# Binding an insect glycerol-3-phosphate dehydrogenase domain

The target is a glycerol-3-phosphate dehydrogenase NAD-dependent N-terminal domain-containing protein from Neoptera: MSDAKKRVCIVGSGNWGSAIAKIVGANAMKYNNIFETRVTMYVYEEIINNEKLTNIINTIHENVKYLPGHKLPENVVSTSIIIYYYSFIGILFGIDC

The starting design is a 63-residue minibinder: DNTPVFVELSDKALLFIDVKHPSTQTLFVRDMSDDEVDKLVSEVKRRLKKVFGQDVNIVVIRV

Predicted complex (target, then binder):
């Protein structure tokens, strides 16, 4: 019997990834007996008005480019994808969720 | 210990990965023709074989 909580990770911060993050972030808080509260969203880093998109997301909790006008739960933490392996292959083995 | 991962491949394709169970993974698609899906599944299978060292079946769910 496994007692370890599941930790959800999202790779990509486009419209679909951000919408999933909103839903999954809320559910991870609601079902904290099953899920770790922290949900990590890995972002292909962009600069918007001289500020990193990850910083914007982590400060105001909104993906201003790909899901504007929607508040993301505060337990959704964005971090940049720094190493570009072949898409999700390197991500799957190198990500600490 | 098992970490579910959602991978946004495009605005039309979302891959759900369960690394603890590598033989079958789930691909959500929208607004894609059968030919587009077939090409995507082939590419996803190819890349996942490199990751998991085995053939991977893809369950496709149209949304």
């Amino acid at each position: 019997m496994s007692d370890a909580k599941k930790r959800v990770c999202i790779v990509g911060s486009g419209n679909w990834g951000s919408a999933i993050a909103k839903i999954v972030g809320a559910n991870a808080m609601k079902y904290n007996n099953i899920f770790e509260t922290r949900v990590t969203m890995y972002v292909y880093e962009e600069i918007i008005n001289n500020e990193k998109l990850t910083n914007i997301i982590n400060t105001i909790h909104e993906n201003v480019k790909y899901l504007p006008g929607h508040k993301l739960p505060e337990n959704v933490v964005s971090t940049s994808i720094i190493i570009y392996y072949y898409s999700f292959i390197g991500i799957l083995f190198g990500i600490d969720c | 210990d098992n970490t579910p991962v959602f991978v946004e491949l495009s605005d039309k394709a979302l891959l759900f990965i369960d690394v603890k169970h590598p033989s079958t993974q789930t691909l959500f698609v929208r607004d894609m023709s059968d030919d587009e899906v077939d090409k995507l599944v082939s590419e996803v299978k190819r890349r996942l074989k490199k990751v998991f060292g085995q053939d991977v079946n893809i369950v496709v769910i149209r949304v």

The target's site comprises a strand (Arg7 to Val11), a glycine-rich loop leading into a helix bearing Trp16 and Ile20, and a hydrophobic helical patch of Phe88, Ile89, Leu92 and Phe93. The binder's first strand pairs with the target strand. All structures and binding changes here are computed, not measured.

## Mutant 1

Problem: With V7M and A13W, would the binder hold the target more firmly?

Solution: No, far less firmly, the model predicts. Binder Val7, in the first strand, originally rests against target Val11, while Ala13, in the second, grazes target Trp16. The mutant cannot be placed reliably, so crowding by either larger side chain is only a guess. The starting design stays.

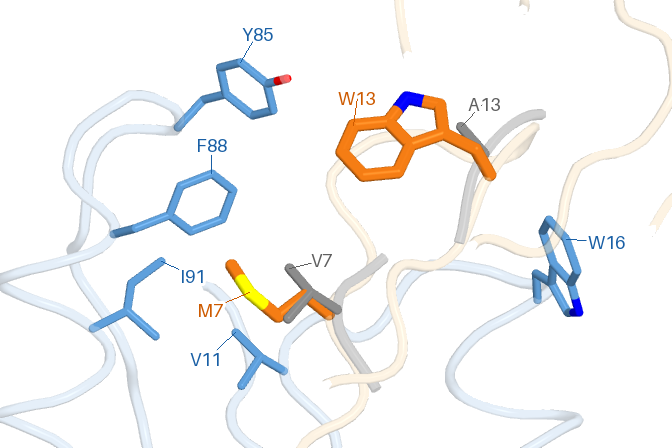
V7M and A13W near target Val11, Trp16 and Phe88, with old side chains gray, new ones orange and target residues blue. Each close-up shows one of several predicted models, with close polar atoms joined by dashes; the discussion ignores those that don't recur across predictions.

## Mutant 2

Problem: What happens to binding when the binder carries V29S?

Solution: Predicted binding stays about level. Binder position 29, in the third strand, only brushes target Trp16 as either valine or serine, so there is probably little hydrophobic contact to lose. The edit is not kept.

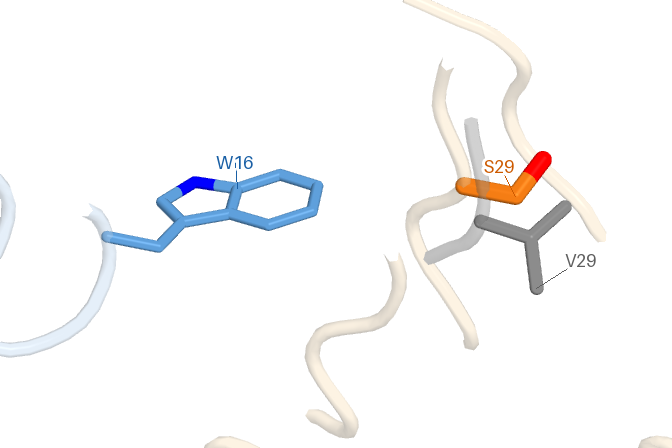
V29S beside target Trp16.

## Mutant 3

Problem: How do A13D and R30K affect affinity for the target?

Solution: Predicted affinity decreases sharply. Beforehand, the binder's loop residue Arg30 lies against target Trp16, which binder Ala13 skims. No trustworthy pose emerges afterwards. A carboxylate near the indole ring or the loss of arginine's flat guanidinium group could be responsible. Both edits are dropped.

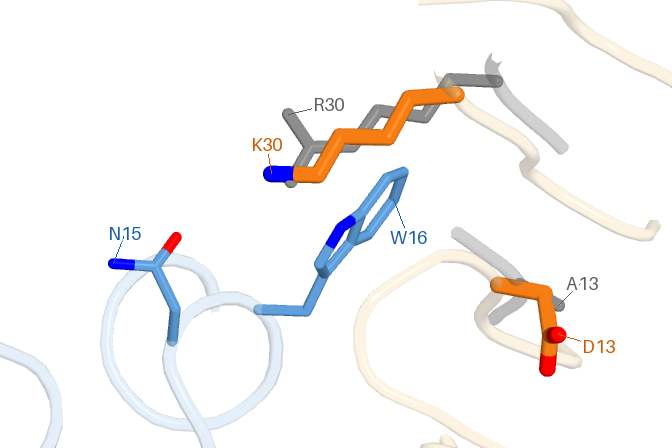
A13D and R30K near target Asn15 and Trp16.

## Mutant 4

Problem: What happens to affinity when D1S and V51E are introduced?

Solution: Computed affinity rises, and this becomes the best design so far. Binder residue 1 makes no lasting target contact in either form. In the binder's helix, Val51 touches target Ile89, Leu92 and Phe93; Glu51 gives up Leu92, and binder Lys50 leaves target Ile89. These losses do not explain the gain, and neither edit can be credited alone.

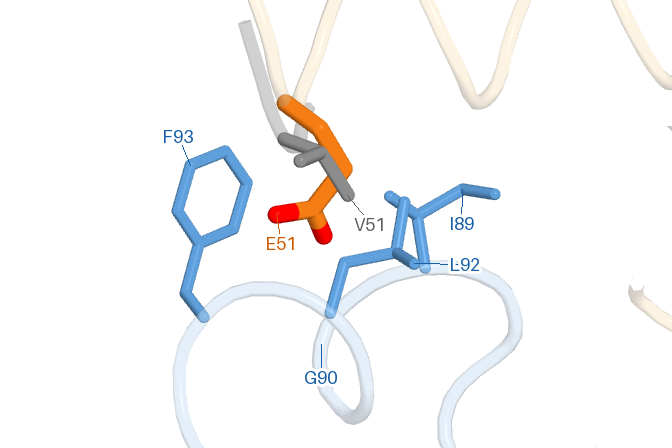
V51E facing target Ile89, Leu92 and Phe93.

## Mutant 5

Problem: Would a mutant with T3Y and L9W outcompete the best design so far?

Solution: No, it is predicted to lose, and is set aside. In the binder's first strand, Thr3 touches target Cys9 and Cys97, whereas Tyr3 retains only Cys97. Binder residue 9 meets target Phe88 as leucine or tryptophan. The bulky rings reach no new partners and may fit less well.

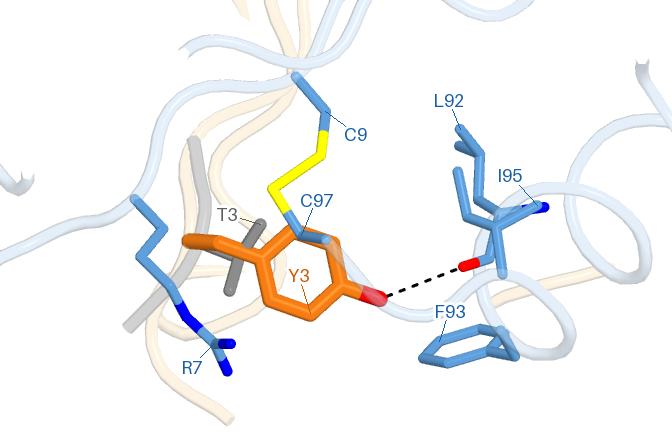
T3Y near target Cys9 and Cys97.

## Mutant 6

Problem: Does P4L hurt binding?

Solution: No, it helps predicted binding greatly, and is carried forward. In the binder's first strand, Pro4 touches target Lys6 and makes a backbone hydrogen bond with target Cys9. Leu4 keeps that bond, adds one with target Arg7 and packs against target Val8. Proline lacks a backbone NH, so replacing it plausibly lets the strand pairing extend. Binder Asn2 and Glu8 also gain hydrogen bonds to the target backbone, at Ala4 and Ser13 respectively.

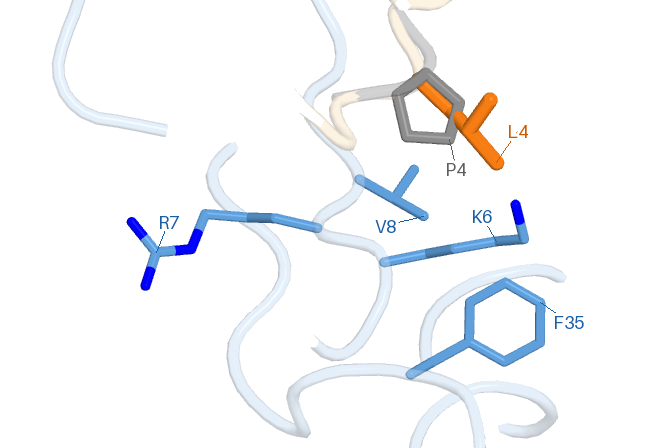
P4L alongside target Lys6, Arg7 and Val8.

## Mutant 7

Problem: With K12Y, would the binder hold the target more firmly?

Solution: No, about as firmly as before in the model. Lysine and tyrosine alike only graze target Trp16 from this binder loop. Binder Glu8 loses its bond to target Ser13 and its packing against Trp16, apparently at little cost. The binder keeps Lys12.

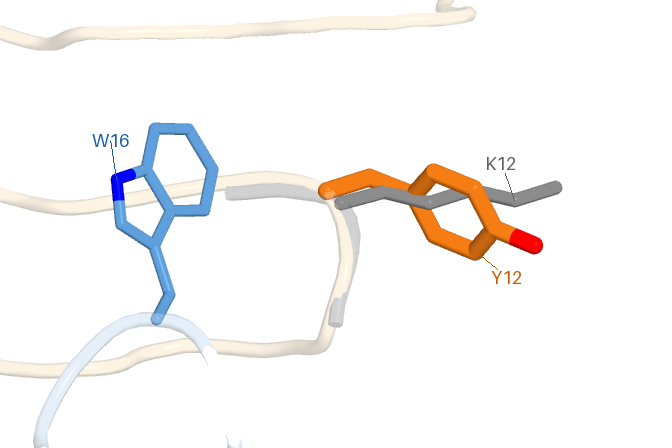
K12Y near target Trp16.

## Mutant 8

Problem: What happens to binding when the binder carries E51L?

Solution: Modelled binding stays roughly level. Binder Leu51 keeps target Phe93 and trades Ile89 for Leu92. Elsewhere, binder Lys20 gains a salt bridge with target Asp3, while binder Val5 leaves target Cys9. Leucine looks the natural match for an oily patch, but glutamate's methylene groups may serve adequately. The binder keeps Glu51.

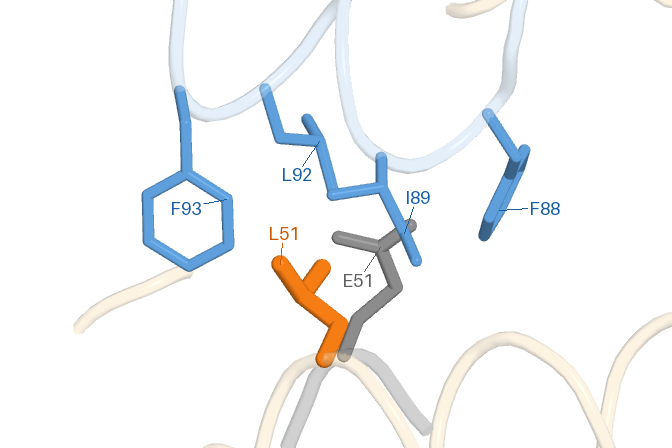
E51L facing target Ile89, Leu92 and Phe93.

## Mutant 9

Problem: How does R47Q affect affinity?

Solution: There is no discernible effect on predicted affinity. Arg47, in the binder's helix, leans on target Phe88; Gln47 does too and also reaches Ile89. The positive charge seems dispensable for this packing. The edit is not adopted.

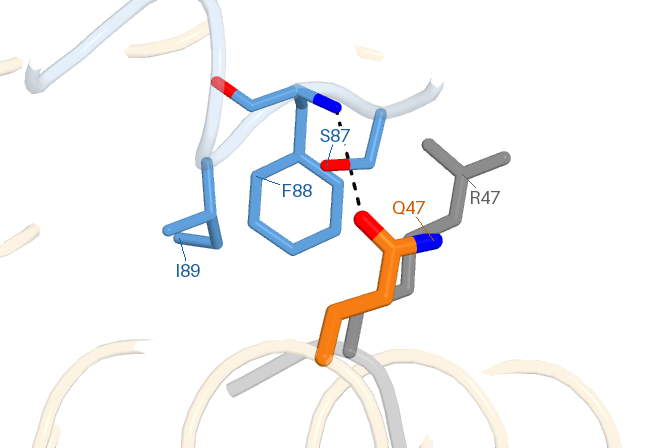
R47Q beside target Phe88 and Ile89.

## Mutant 10

Problem: What happens to affinity when E51V and V59I are introduced?

Solution: Computed affinity holds steady, and neither edit is kept. Binder Val51 regains target Leu92, but binder Phe52 loses target Phe93, perhaps an even trade. Position 59, in the binder's fourth strand, has no stable target contact either way. This casts doubt on glutamate as the sole source of mutant 4's gain.

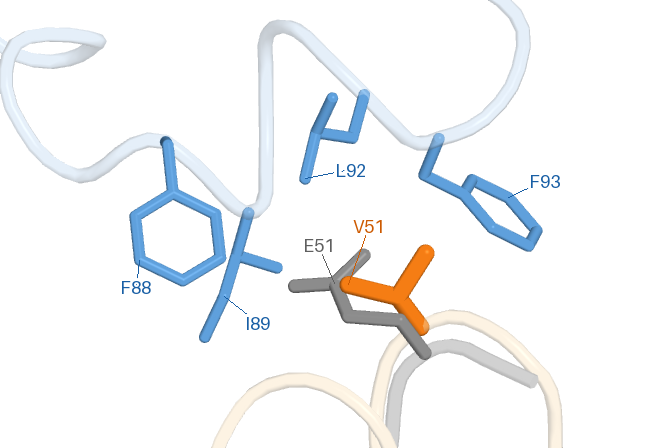
E51V near target Ile89, Leu92 and Phe93.

## Mutant 11

Problem: Would a mutant with L4P and V5I outcompete the best design so far?

Solution: No, it is expected to lose by a wide margin. Binder Pro4 touches target Lys6 and Val8 but forfeits the backbone bond with Arg7, and binder Glu8 loses its bond to target Ser13. Binder Ile5 contacts target Cys9 and Leu92 just as valine does. Given mutant 6, proline is the likelier cause. Both edits are discarded.

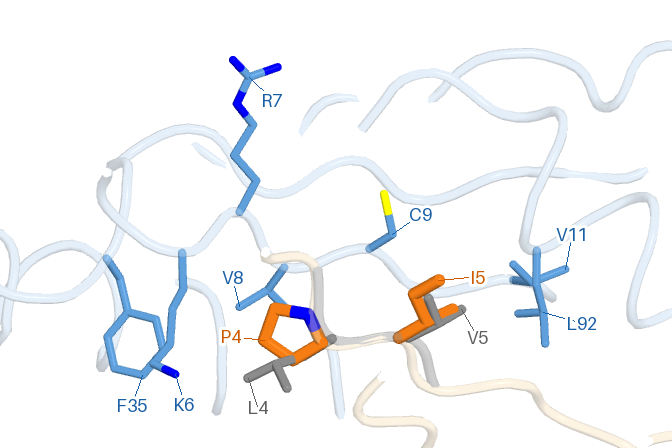
L4P and V5I along target Arg7, Val8, Cys9 and Leu92.

## Mutant 12

Problem: Do N2Y and L4R hurt binding?

Solution: Yes, predicted binding suffers, and neither is kept. In the binder's opening loop, Asn2 bonds to the target backbone at Ala4 and Arg7. Tyr2 instead lies along target Arg7 to Cys9, Thr40 and Tyr42, hydrogen bonding to the last. Binder Thr3 takes up bonds to target Arg7 but leaves Cys97, and binder Ile17 leaves target Leu92.

Binder Arg4 preserves leucine's backbone bonds but brings a positive charge close to target Lys6. Repulsion may contribute, though it cannot be separated from the rearrangement.

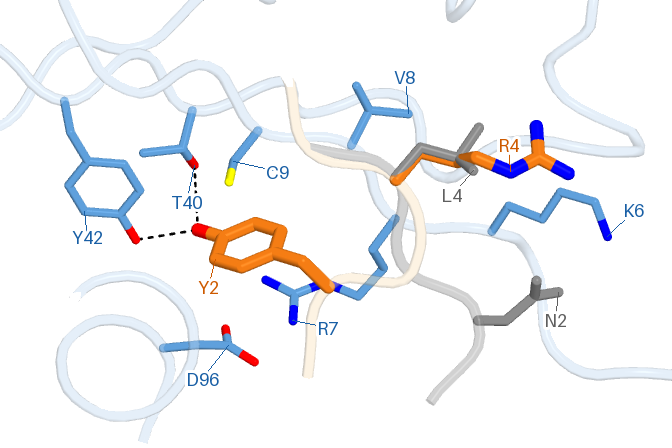
N2Y and L4R near target Lys6, Arg7 and Tyr42, with the old binder laid onto the new pose.

## Mutant 13

Problem: With A13L, would the binder hold the target more firmly?

Solution: No, less firmly, according to the prediction. Leucine, like alanine, makes only glancing contact with target Trp16, so the contacts do not explain the loss. Together with mutants 1 and 3, this suggests that the position prefers a small side chain. The binder keeps Ala13.

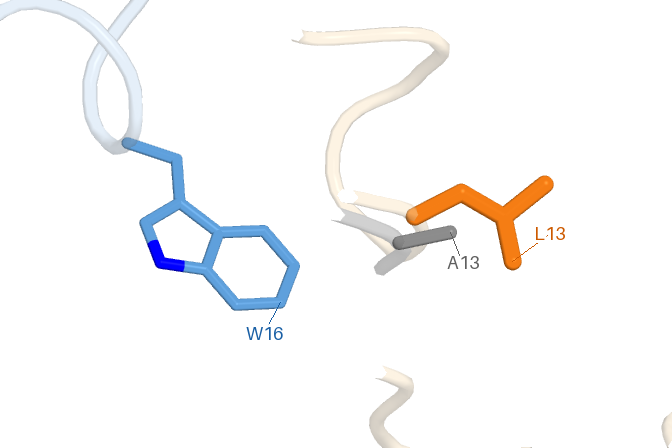
A13L beside target Trp16.

## Mutant 14

Problem: What happens to binding when the binder carries R30Y?

Solution: Predicted binding stays about level. Tyrosine rests against target Trp16 as arginine does, perhaps because both offer a flat face. Binder Glu8 loses its bonds to the backbone of target Trp16 and Gly17, and binder Phe52 leaves target Phe93, without an evident net penalty. The binder keeps Arg30.

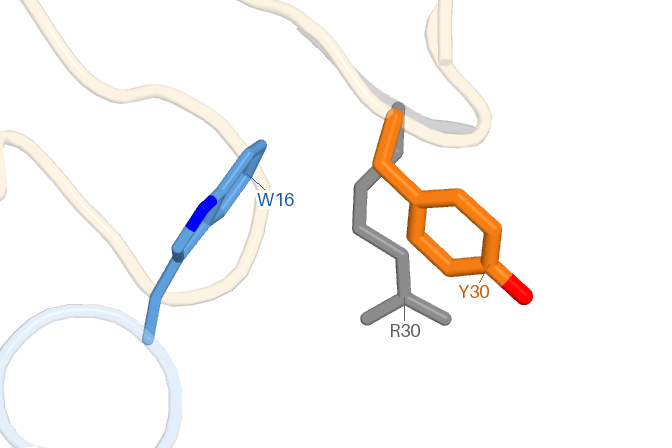
R30Y next to target Trp16.

## Mutant 15

Problem: How does F28V affect affinity?

Solution: Modelled affinity decreases. Both side chains reach target Trp16 from the binder's third strand, but valine probably covers less of the indole than a phenyl ring does. Binder Glu8 also loses its bond to that tryptophan's backbone. The binder keeps Phe28.

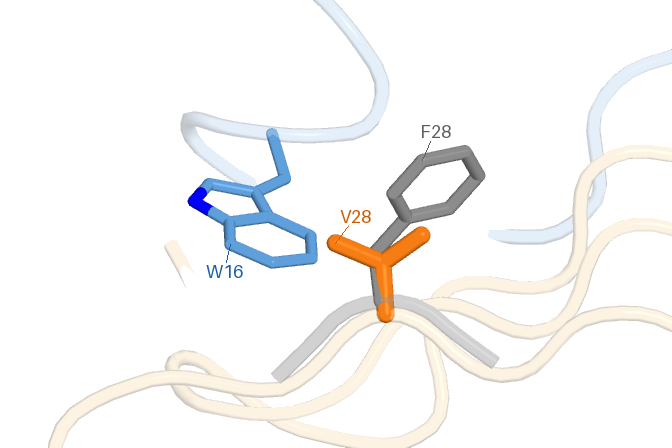
F28V beside target Trp16.

## Mutant 16

Problem: What happens to affinity when T3E and V29K are introduced?

Solution: Predicted affinity falls steeply, and both edits are rejected. Beforehand, binder Thr3 touches target Cys97 and binder Val29 skims target Trp16. The mutant has no dependable pose, leaving the cause unclear. Each edit swaps a strand-favoring, beta-branched residue for a charged one, although position 29 tolerates serine.

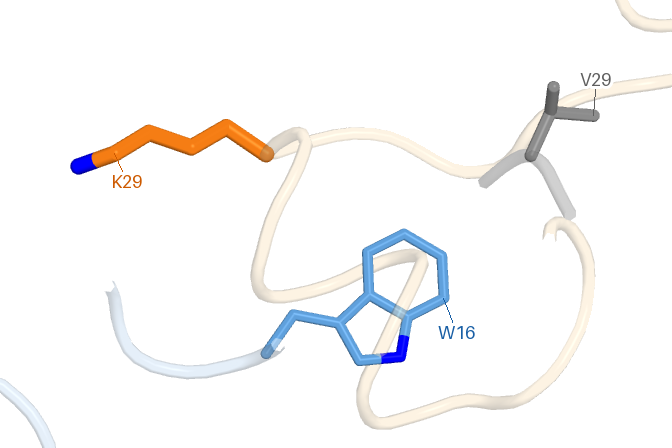
V29K near target Trp16, with the mutant laid onto the earlier design's pose.

## What the target wants

The best design overall is mutant 6, carrying D1S, P4L and V51E: SNTLVFVELSDKALLFIDVKHPSTQTLFVRDMSDDEVDKLVSEVKRRLKKEFGQDVNIVVIRV

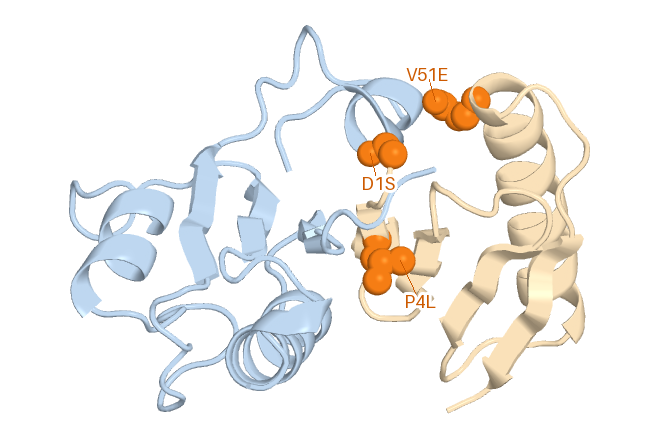
The final complex, with the target pale blue, the binder pale orange and side chains that differ from the start as orange spheres.

This design has a confidently modelled interface and is predicted to bind far better than the start. The predictions favor a binder strand whose residues 2, 4, 6 and 8 pair with the backbone of target Arg7, Cys9 and Val11. The clearest gain comes from leucine at binder position 4, which offers a backbone NH and a hydrophobic side chain. Binder Phe6 packs among target Val8, Ile10, Ile20 and Val24, and binder Glu8 hydrogen bonds to the glycine-rich loop, though no edit tests either.

Around target Trp16, the predictions favor an aromatic residue at binder position 28, arginine or tyrosine at 30, and alanine at 13. The target's hydrophobic helical patch meets binder Leu15, Ile17, Val19 and Phe52, and accepts some variety at binder positions 47 and 51.

In the binder, the predictions argue against proline at 4, added bulk at 13 and shrinking Phe28 to valine. Less certainly, since the evidence comes from paired edits, they also discourage replacing binder Thr3 or placing a positive charge beside target Lys6.